# Reading a nanobody interface, mutant by mutant

The starting design is a nanobody (VHH) set against a helix-turn-helix type 11 domain-containing protein from Bacteroidaceae.

Target sequence: MTTLSVISYIERINRVYRLIRMERTGSLDELASLLRVSRRTINNYLEELRLMGAEIRFSRRRNTYYFGNNFVLHATVEARIDADVLDKPHEKEDDIYNYNKH

Starting binder: QVQLQESGGGLVQAGGSLRLSCAASGSIFSLNLMGWYRQAPGKEREFVAGINFFGGTLYADSVKGRFTISRDNAKNTVYLQMNSLKPEDTAVYYCAVDLNSLFLRALGRVDSLDYWGQGTQVTVSS

Predicted starting complex, target first:
Amino acid sequence: MTTLSVISYIERINRVYRLIRMERTGSLDELASLLRVSRRTINNYLEELRLMGAEIRFSRRRNTYYFGNNFVLHATVEARIDADVLDKPHEKEDDIYNYNKH
Amino acid sequence: QVQLQESGGGLVQAGGSLRLSCAASGSIFSLNLMGWYRQAPGKEREFVAGINFFGGTLYADSVKGRFTISRDNAKNTVYLQMNSLKPEDTAVYYCAVDLNSLFLRALGRVDSLDYWGQGTQVTVSS
């Protein structure tokens, strides 16, 4: 089984989530450049977050995406006892949410 | 490598409800994309509902508002709650996984799924 594809998905979508939460994404083109992916890939991640319940808006004045609702991404990666174990459980949602209010 | 076992099918009257389960076993840990598909007699297999690891969901238009997909990551099991069933919902329902895609809308391409269950019959009488 390819645990790498799940780890990659968790890592990438968490990074997009944090940038939107911090309101430091830039425009679509700037976010794509920052993450070294295509605009299409960024749009795919935004759509995934929307399918998870996020309301994502863009502020032209602040040049950033931001959440229009109280969306928190909770990601947990179970540690396994045997040698094919993935990463630690992710951080609690309250810490992430409070950071983004600053 | 991956075995999928559906259960919960049966005969039900129109307007009724059924809950399907799909248990994944074998060498699967931390599956991202899982979906439900159906095939009615004489028709092609079609997407019904999909779910990702975080609980994001995607539904076919024909089932939105009536069907709910959910998952239990600890049990590697996905569920399909089917409410307000219609005779048009009569089909063999299949569980499937996509191991190589990251995004939910990849589940809409039936030909790209990596593993399929054996299917469970759902029959809705009028």
């Amino acid at each position: 089984m390819t645990t790498l594809s799940v780890i990659s998905y968790i890592e990438r979508i968490n990074r997009v989530y944090r940038l939107i939460r911090m309101e430091r994404t830039g425009s679509l083109d700037e976010l794509a450049s920052l993450l070294r992916v295509s605009r299409r890939t960024i749009n795919n991640y935004l759509e995934e977050l929307r399918l998870m319940g996020a309301e994502i808006r863009f502020s032209r004045r602040r040049n950033t995406y931001y959440f229009g609702n109280n969306f928190v991404l909770h990601a947990t990666v179970e540690a396994r006892i045997d040698a094919d174990v993935l990463d630690k459980p992710h951080e609690k949602e309250d810490d992430i949410y409070n950071y983004n209010k600053h | 490598q991956v075995q999928l076992q559906e259960s919960g099918g049966g005969l039900v009257q129109a307007g009724g409800s059924l809950r399907l389960s799909c248990a994944a076993s074998g060498s699967i840990f931390s599956l991202n994309l899982m979906g439900w598909y159906r095939q009615a007699p004489g028709k092609e297999r079609e997407f019904v509902a999909g779910i990702n690891f975080f609980g994001g969901t995607l539904y076919a238009d024909s089932v939105k508002g009536r069907f709910t997909i959910s998952r239990d990551n600890a049990k590697n099991t996905v569920y399909l709650q089917m409410n307000s069933l219609k005779p048009e919902d009569t089909a063999v329902y299949y569980c499937a996984v996509d191991l190589n895609s990251l995004f939910l809308r990849a589940l809409g391409r039936v030909d790209s799924l990596d593993y399929w269950g054996q299917g469970t019959q759902v029959t809705v009488s009028s």

Residues are numbered sequentially along each chain, without an antibody numbering scheme. All structures and binding outcomes here come from computer prediction, not measurement.

The binder's three variable loops sit mainly on the target's helices. In CDR1, Ser30 rests on target Val6 and Asn32 on target Tyr9. In CDR2, Asn52 hydrogen-bonds to target Tyr9 and Glu48, while Phe54 covers a hydrophobic patch including Ile10, Met52 and Ala75. In CDR3, Phe103 lies against target Asn44, Tyr45 and Glu48, and Leu104 hydrogen-bonds to Glu48 through its backbone.

Every substitution is made in the binder. Each mutant is built on, and compared with, the running best, initially this design.

## Mutant 1

Are Asn52 to Phe, Leu102 to Asn and Phe103 to His together a gain, a loss or a wash?

Prediction: A large loss.

Asn52 gives up its hydrogen-bonding amide, while two hydrophobic CDR3 residues, including Leu102 against target Tyr9, turn polar. No reliable pose emerges, so the blame cannot be divided.

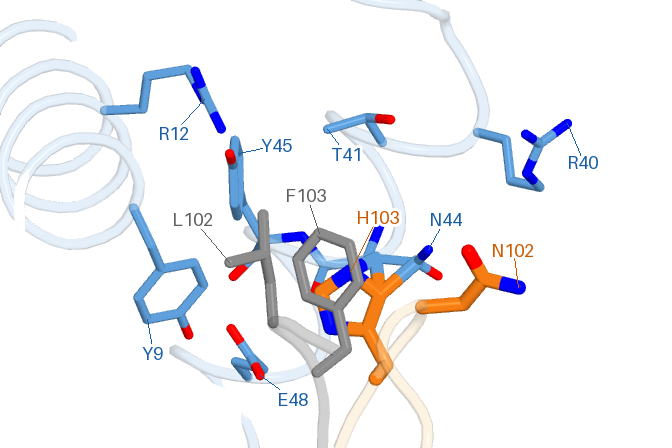
Phe103 to His and Leu102 to Asn near target Tyr9, Asn44, Tyr45 and Glu48, with old side chains gray, new ones orange and target residues blue. Throughout, dashed lines are the polar contacts of just the one model drawn; only those that persist from model to model count as bonds in the text.

## Mutant 2

Were the binder to carry Phe53 to Leu and Phe103 to Ser, how would it fare?

Prediction: Likely far worse than the running best.

Phe53 in CDR2 touches target Ile10, and Phe103 lies along a target helix. Serine is probably too small to replace that ring, though the mutant has no dependable pose to inspect.

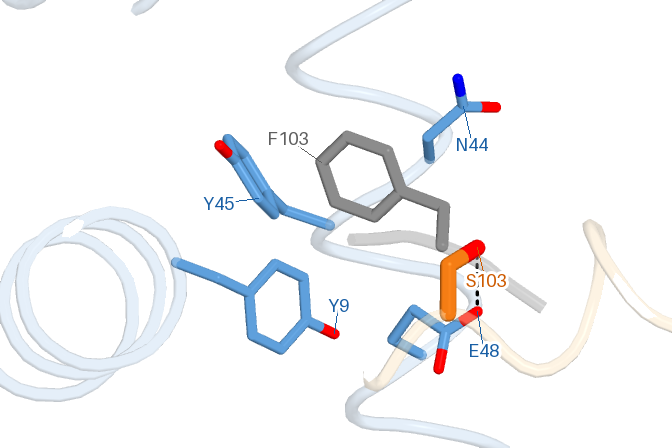
Phe103 to Ser beside target Tyr9, Asn44, Tyr45 and Glu48.

## Mutant 3

Would you expect Asn32 to Trp and Leu99 to Val to help engage the target?

Prediction: Yes, they should help greatly.

Asn32 meets only target Tyr9, whereas tryptophan spreads across Met1, Val6, Tyr9 and Ile10, a surface suited to a broad nonpolar ring. In CDR3, Leu99 grazes the target, while Val99 forms a backbone hydrogen bond with target Met1. The pose shifts, bringing binder Phe29 onto target Thr3 and Val6 and breaking Asn52's bond to target Glu48. Both substitutions carry forward and share the credit.

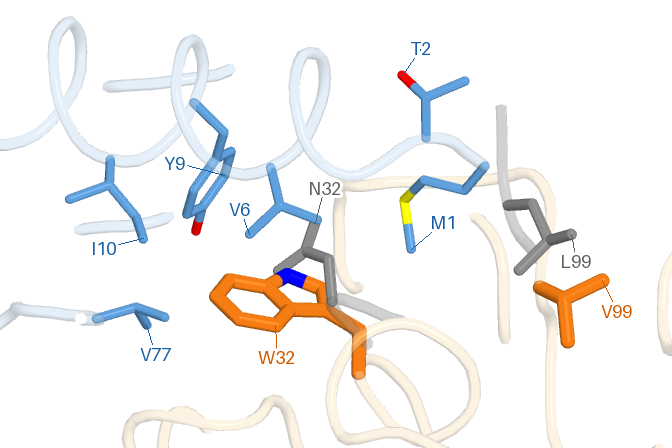
Asn32 to Trp and Leu99 to Val near target Met1, Val6, Tyr9 and Ile10.

## Mutant 4

What would you expect from Phe54 to Leu with Val99 to Lys?

Prediction: Roughly unchanged binding.

Leu54 keeps target Met52 and Ala75 but lets go of Tyr9 and Ile10. Lys99 only brushes target Met1, without the backbone bond. The lost contacts appear dispensable, but neither substitution is kept.

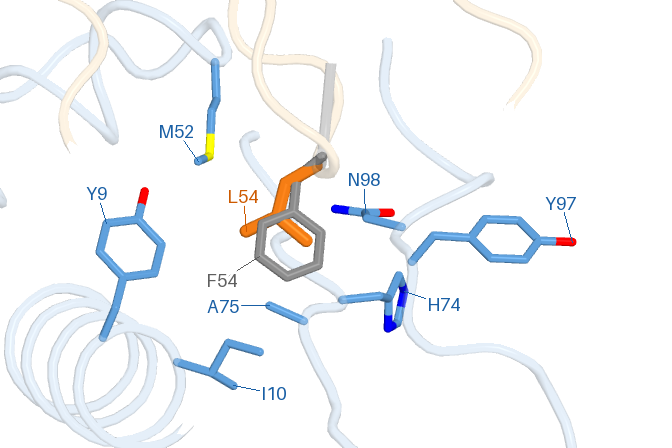
Phe54 to Leu among target Tyr9, Ile10, Met52 and Ala75.

## Mutant 5

With Val99 to Lys and Leu102 to Arg, is the binder stronger or weaker?

Prediction: Weaker.

Leu102 covers target Met1, Ser5, Val6 and Tyr9, whereas arginine retains only Tyr9. Lys99 finds no lasting partner, and the pose moves. Loosening both holds on the target's N-terminus may be the cost in this setting.

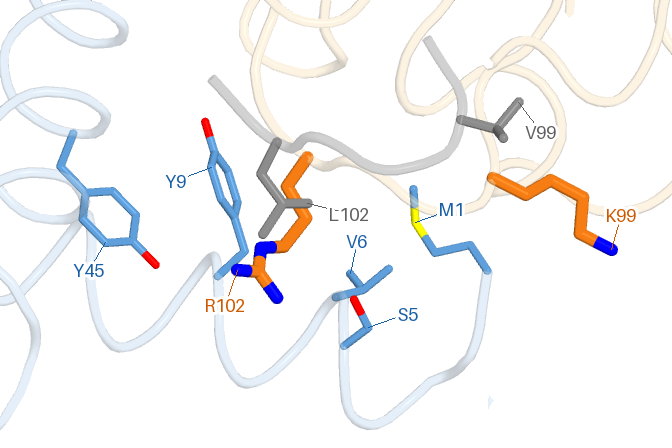
Leu102 to Arg and Val99 to Lys near target Met1, Ser5, Val6 and Tyr9.

## Mutant 6

Where does Thr57 to Asn with Phe103 to Thr belong: stronger binder, weaker binder or no change?

Prediction: Much weaker binder.

Position 57 in CDR2 keeps its backbone hydrogen bond to target Leu51. Phe103 now spans target Tyr9, Asn44, Tyr45 and Glu48, but threonine reaches only Glu48, and binder Phe54 also leaves Tyr9. The missing ring is the likelier cause.

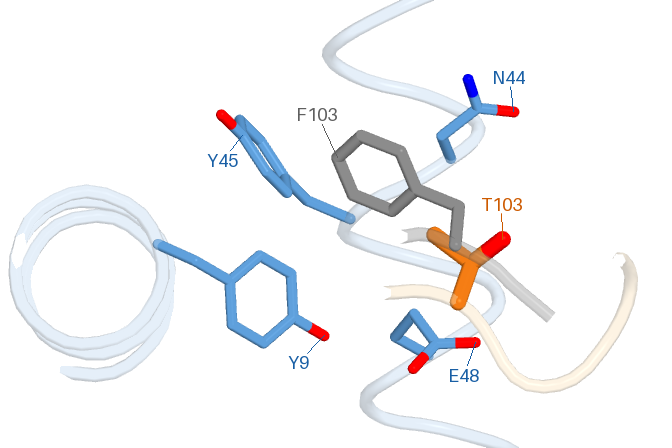
Phe103 to Thr beside target Tyr9, Asn44, Tyr45 and Glu48.

## Mutant 7

Gain, loss or wash for Phe29 to Asn with Phe54 to Trp?

Prediction: A large loss.

Asn29 in CDR1 keeps target Thr3 and Val6 and adds a hydrogen bond to Thr3. Trp54 trades target Ala75 for Ile13, Leu73 and Val77. Yet the pose shifts and Val99's bond to target Met1 breaks. The extra bulk may displace the binder, although the contacts alone hardly explain so large a drop.

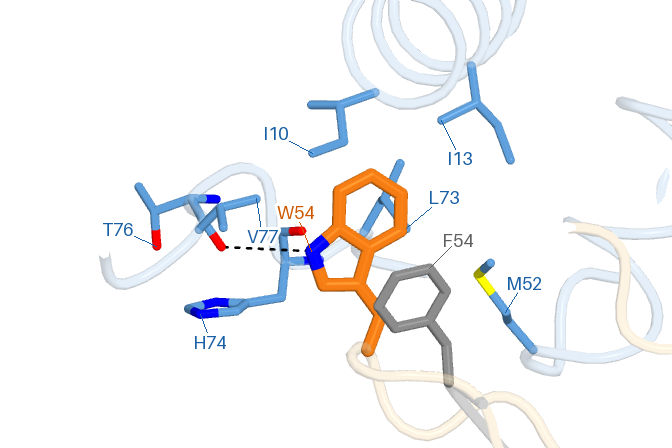
Phe54 to Trp among target Ile10, Ile13, Met52, Leu73 and Val77.

## Mutant 8

How would a binder carrying Phe29 to Ser, Phe103 to Trp and Arg105 to Lys fare?

Prediction: Likely worse than the running best.

Trp103 preserves the phenylalanine's partners. However, Ser29 loses the packing on target Thr3 and Val6, and Lys105 in CDR3 fails to reproduce arginine's salt bridge to target Glu47. The binder shifts and Val99's backbone bond goes too, leaving several possible causes.

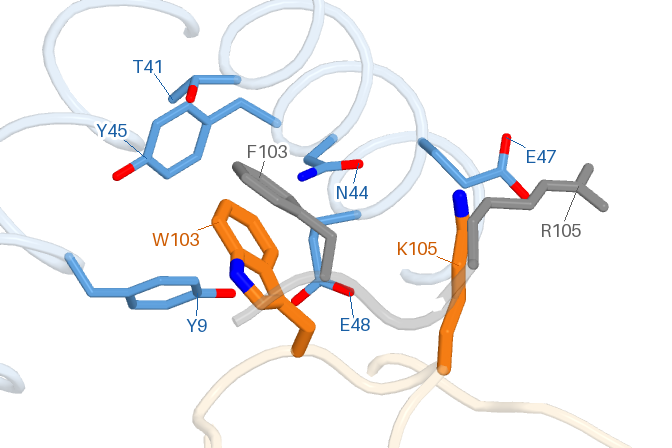
Phe103 to Trp and Arg105 to Lys near target Tyr9, Asn44, Tyr45, Glu47 and Glu48.

## Mutant 9

Should Asn52 to Thr and Thr57 to Gln help the binder engage?

Prediction: No, they should hinder it.

Position 52 only skims target Glu48 and Met52, before and after. Gln57 retains the backbone bond to target Leu51, and binder Phe53 gains target Tyr97. These contacts do not explain the decline.

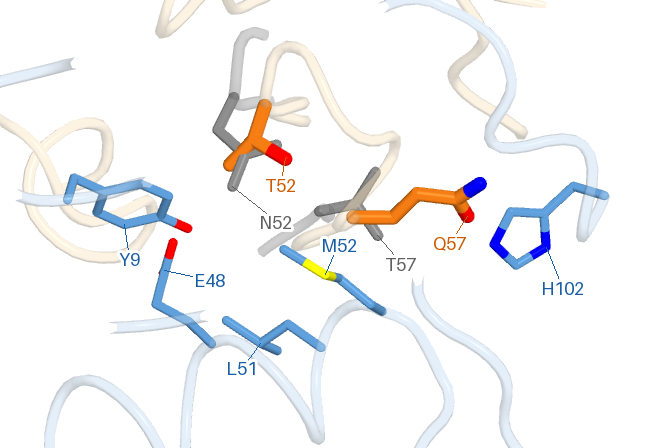
Asn52 to Thr and Thr57 to Gln near target Tyr9, Glu48, Leu51 and Met52.

## Mutant 10

What happens if Leu58 to Tyr and Phe103 to Lys are applied?

Prediction: Expect much weaker binding.

Leu58 in CDR2 lies lightly against target Leu51, while Phe103 is well seated. Lysine might seem a match for target Glu48, but a flexible charged chain probably cannot replace a flat ring. With no trustworthy pose, Tyr58's part remains unknown.

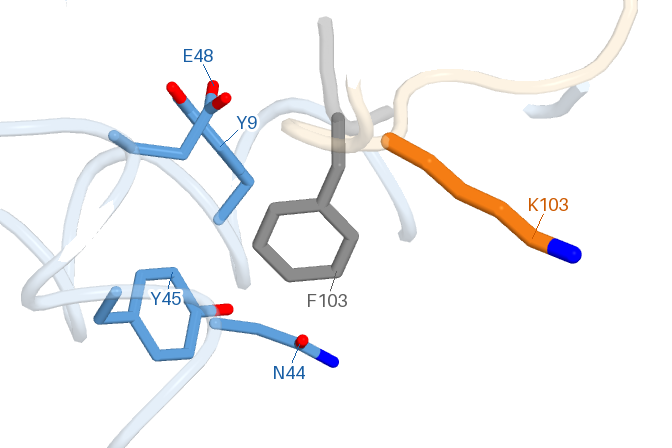
Phe103 to Lys, laid onto the earlier design's pose, beside target Tyr9, Asn44, Tyr45 and Glu48.

## Mutant 11

Do Trp32 to Ile and Asn52 to Leu make a stronger or weaker binder?

Prediction: Far weaker.

No convincing pose is found. Asn52 has little direct contact to lose, whereas Trp32 spans target Met1, Val6, Tyr9 and Ile10. Isoleucine is hydrophobic too, so breadth may be what is missing, though Leu52 could contribute.

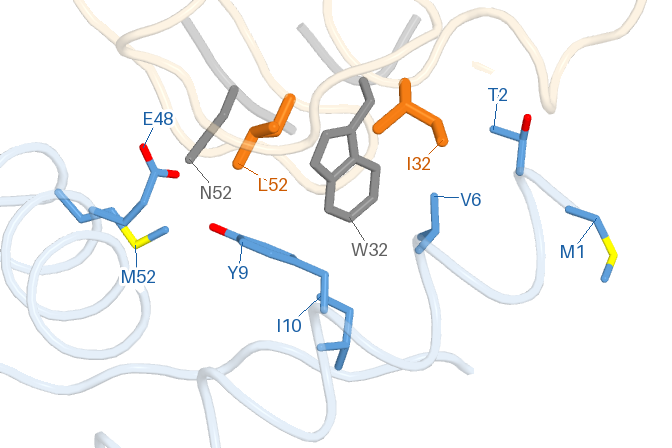
Trp32 to Ile and Asn52 to Leu near target Val6, Tyr9, Ile10, Glu48 and Met52.

## Mutant 12

Sort Phe54 to Leu, Phe103 to Trp and Arg105 to Lys: stronger, weaker or no change?

Prediction: Essentially no change.

Leu54 again holds target Met52 and Ala75, and Trp103 keeps the old ring's partners. Lys105 exchanges the target Glu47 salt bridge for a hydrogen bond to Asn44, close to the like-charged Arg40. Binder Ile28 gains target Val77. These conservative substitutions seem tolerated together, but are not adopted.

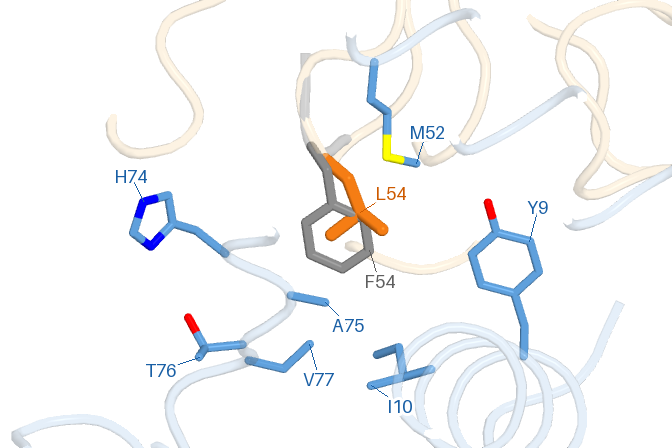
Phe54 to Leu among target Tyr9, Ile10, Met52 and Ala75.

## Mutant 13

A quick check on Phe29 to Ser with Arg105 to Thr: gain, loss or wash?

Prediction: A large loss.

The ring against target Thr3 and Val6 disappears along with the charge that pairs with Glu47, and no pose is well supported. Threonine lacks the length and charge of arginine or lysine, which may matter, but its effect is not isolated.

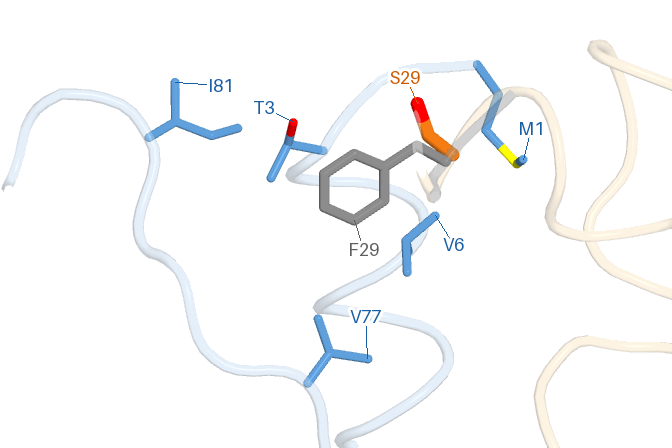
Phe29 to Ser, laid onto the earlier design's pose, near target Met1, Thr3 and Val6.

## Mutant 14

Were the binder to carry Phe29 to Ser and Leu102 to Arg, how would it compare?

Prediction: Likely better than the running best.

Ser29 leaves target Thr3 and just brushes Val6, Arg102 keeps only target Tyr9, and Val99's bond to target Met1 is lost as the pose shifts. These contacts do not account for the gain. Each substitution has appeared in a poorer mutant, so the combination seems to matter. Both carry forward.

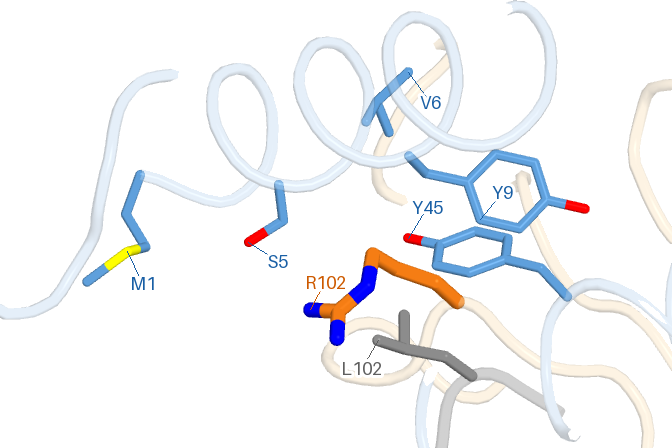
Leu102 to Arg near target Met1, Ser5, Val6 and Tyr9.

## Mutant 15

Would you expect Trp32 to Met and Leu58 to Trp to help?

Prediction: No, they should hinder engagement severely.

Trp32 now covers target Val6, Tyr9, Ile10 and Val77, but methionine makes no persistent contact in the shifted pose. Trp58 rests more fully on target Leu51 than leucine does, apparently without compensating. As with isoleucine, position 32 seems to miss its broad ring.

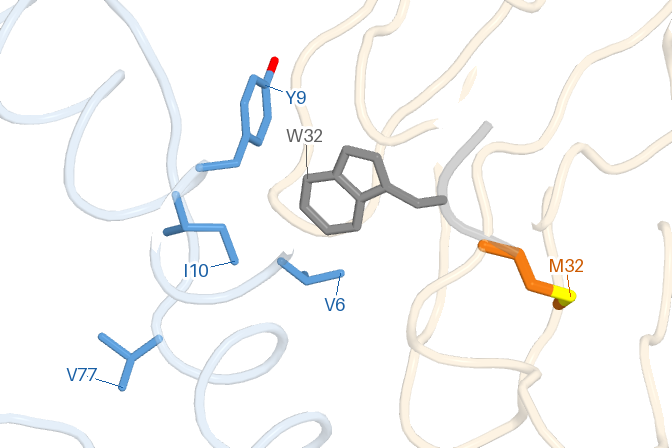
Trp32 to Met beside target Val6, Tyr9, Ile10 and Val77.

## Mutant 16

What would you expect from Phe54 to Leu, Val99 to Lys and Gly108 to Arg?

Prediction: Stronger binding, probably.

Leu54 narrows its contacts to target Met52 and Ala75. CDR3 positions 99 and 108 have no stable target partner before or after, and Trp32 leaves target Val77 as the pose moves. The contacts offer no clear reason for the gain. Mutant 4 tested the first two substitutions on a different background, so Arg108 cannot take sole credit. All three carry forward.

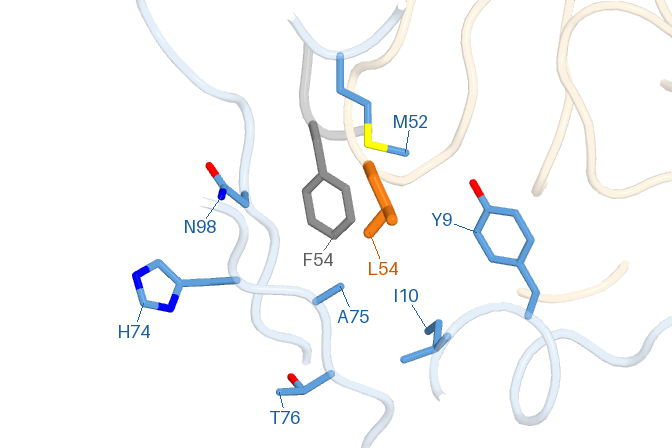
Phe54 to Leu among target Tyr9, Ile10, Met52 and Ala75.

## Mutant 17

Is a mutant with Phe53 to Trp, Arg102 to Leu and Phe103 to Leu stronger or weaker?

Prediction: Far weaker.

Position 53 swaps target Tyr97 for Tyr9. Leu102 gains target Met1 but cannot make the hydrogen bond that Arg102 now forms with target Leu4's backbone. Leu103 keeps target Asn44 and Glu48 while losing Leu4, Tyr9 and Tyr45. The pose shifts, pulling Trp32 off target Val6, Tyr9 and Ile10, so both aromatic anchors appear compromised.

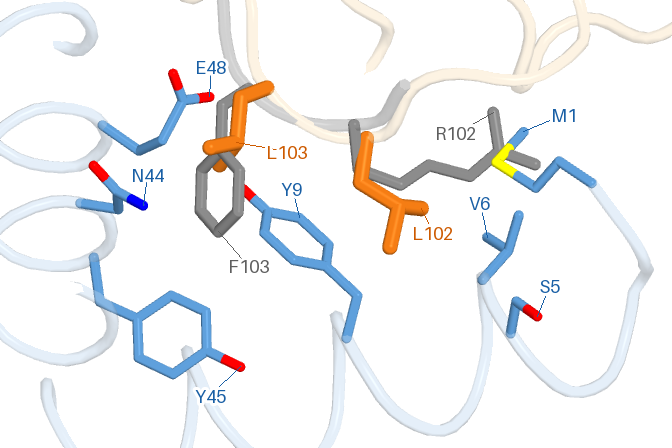
Arg102 to Leu and Phe103 to Leu near target Val6, Tyr9, Asn44, Tyr45 and Glu48.

## Mutant 18

Which bin suits Asn100 to Arg with Phe103 to Trp: stronger, weaker or no change?

Prediction: Essentially no change.

Position 100 in CDR3 stays peripheral, grazing target Met1 instead of Thr3. Trp103 keeps the ring's partners except target Leu4. In the shifted pose, Arg102 loses target Leu4 and Val6, while Lys99 gains a backbone bond to target Met1. The exchanges seem to balance, and the running best stays.

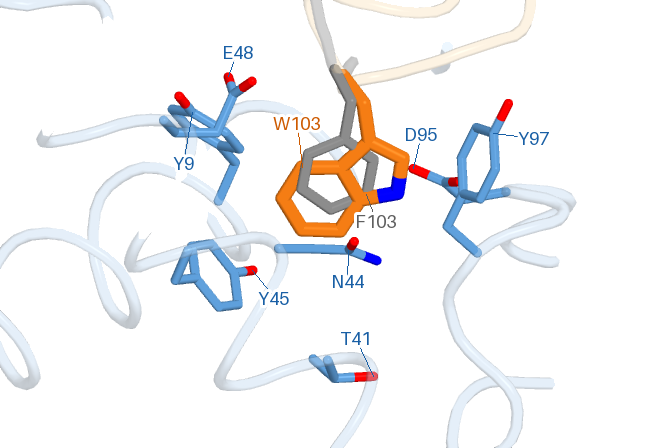
Phe103 to Trp, with the old binder laid onto the new pose, beside target Tyr9, Asn44, Tyr45 and Glu48.

## What this target wants

The overall best is mutant 16, with a confidently modelled interface and far better predicted binding than the start. It carries Phe29 to Ser, Asn32 to Trp, Phe54 to Leu, Leu99 to Lys, Leu102 to Arg and Gly108 to Arg.

Final binder: QVQLQESGGGLVQAGGSLRLSCAASGSISSLWLMGWYRQAPGKEREFVAGINFLGGTLYADSVKGRFTISRDNAKNTVYLQMNSLKPEDTAVYYCAVDKNSRFLRALRRVDSLDYWGQGTQVTVSS

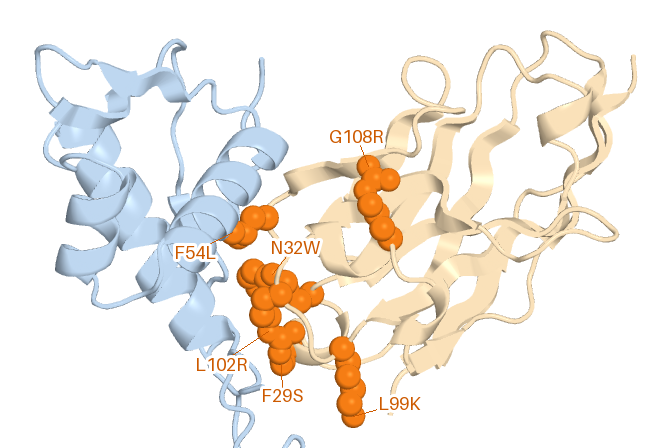
The whole final complex, with the target pale blue, the binder pale orange and side chains that differ from the start as orange spheres.

The predictions favor two aromatic anchors on either side of target Tyr9. Binder Trp32 covers target Val6, Tyr9 and Ile10, while Phe103 lies against Leu4, Tyr9, Asn44, Tyr45 and Glu48. Tryptophan can also serve at 103.

Around them, the predictions favor a moderately sized hydrophobic residue at 54 against target Met52 and Ala75, with Phe53 on target Tyr97 and Leu58 on target Leu51. Backbone hydrogen bonds run from binder Thr57 to target Leu51 and from binder Leu104 to target Glu48. Arg102 can bond to target Leu4's backbone, but appears to suit only some combinations; here it accompanies Ser29.

The predictions argue against aliphatic residues at 32 and against small, polar, charged or aliphatic residues at 103. They also suggest caution with tryptophan at 54, replacing Asn52, or removing the positive charge at 105. Since every mutant combines substitutions, these preferences are inferences, best supported at positions 32 and 103.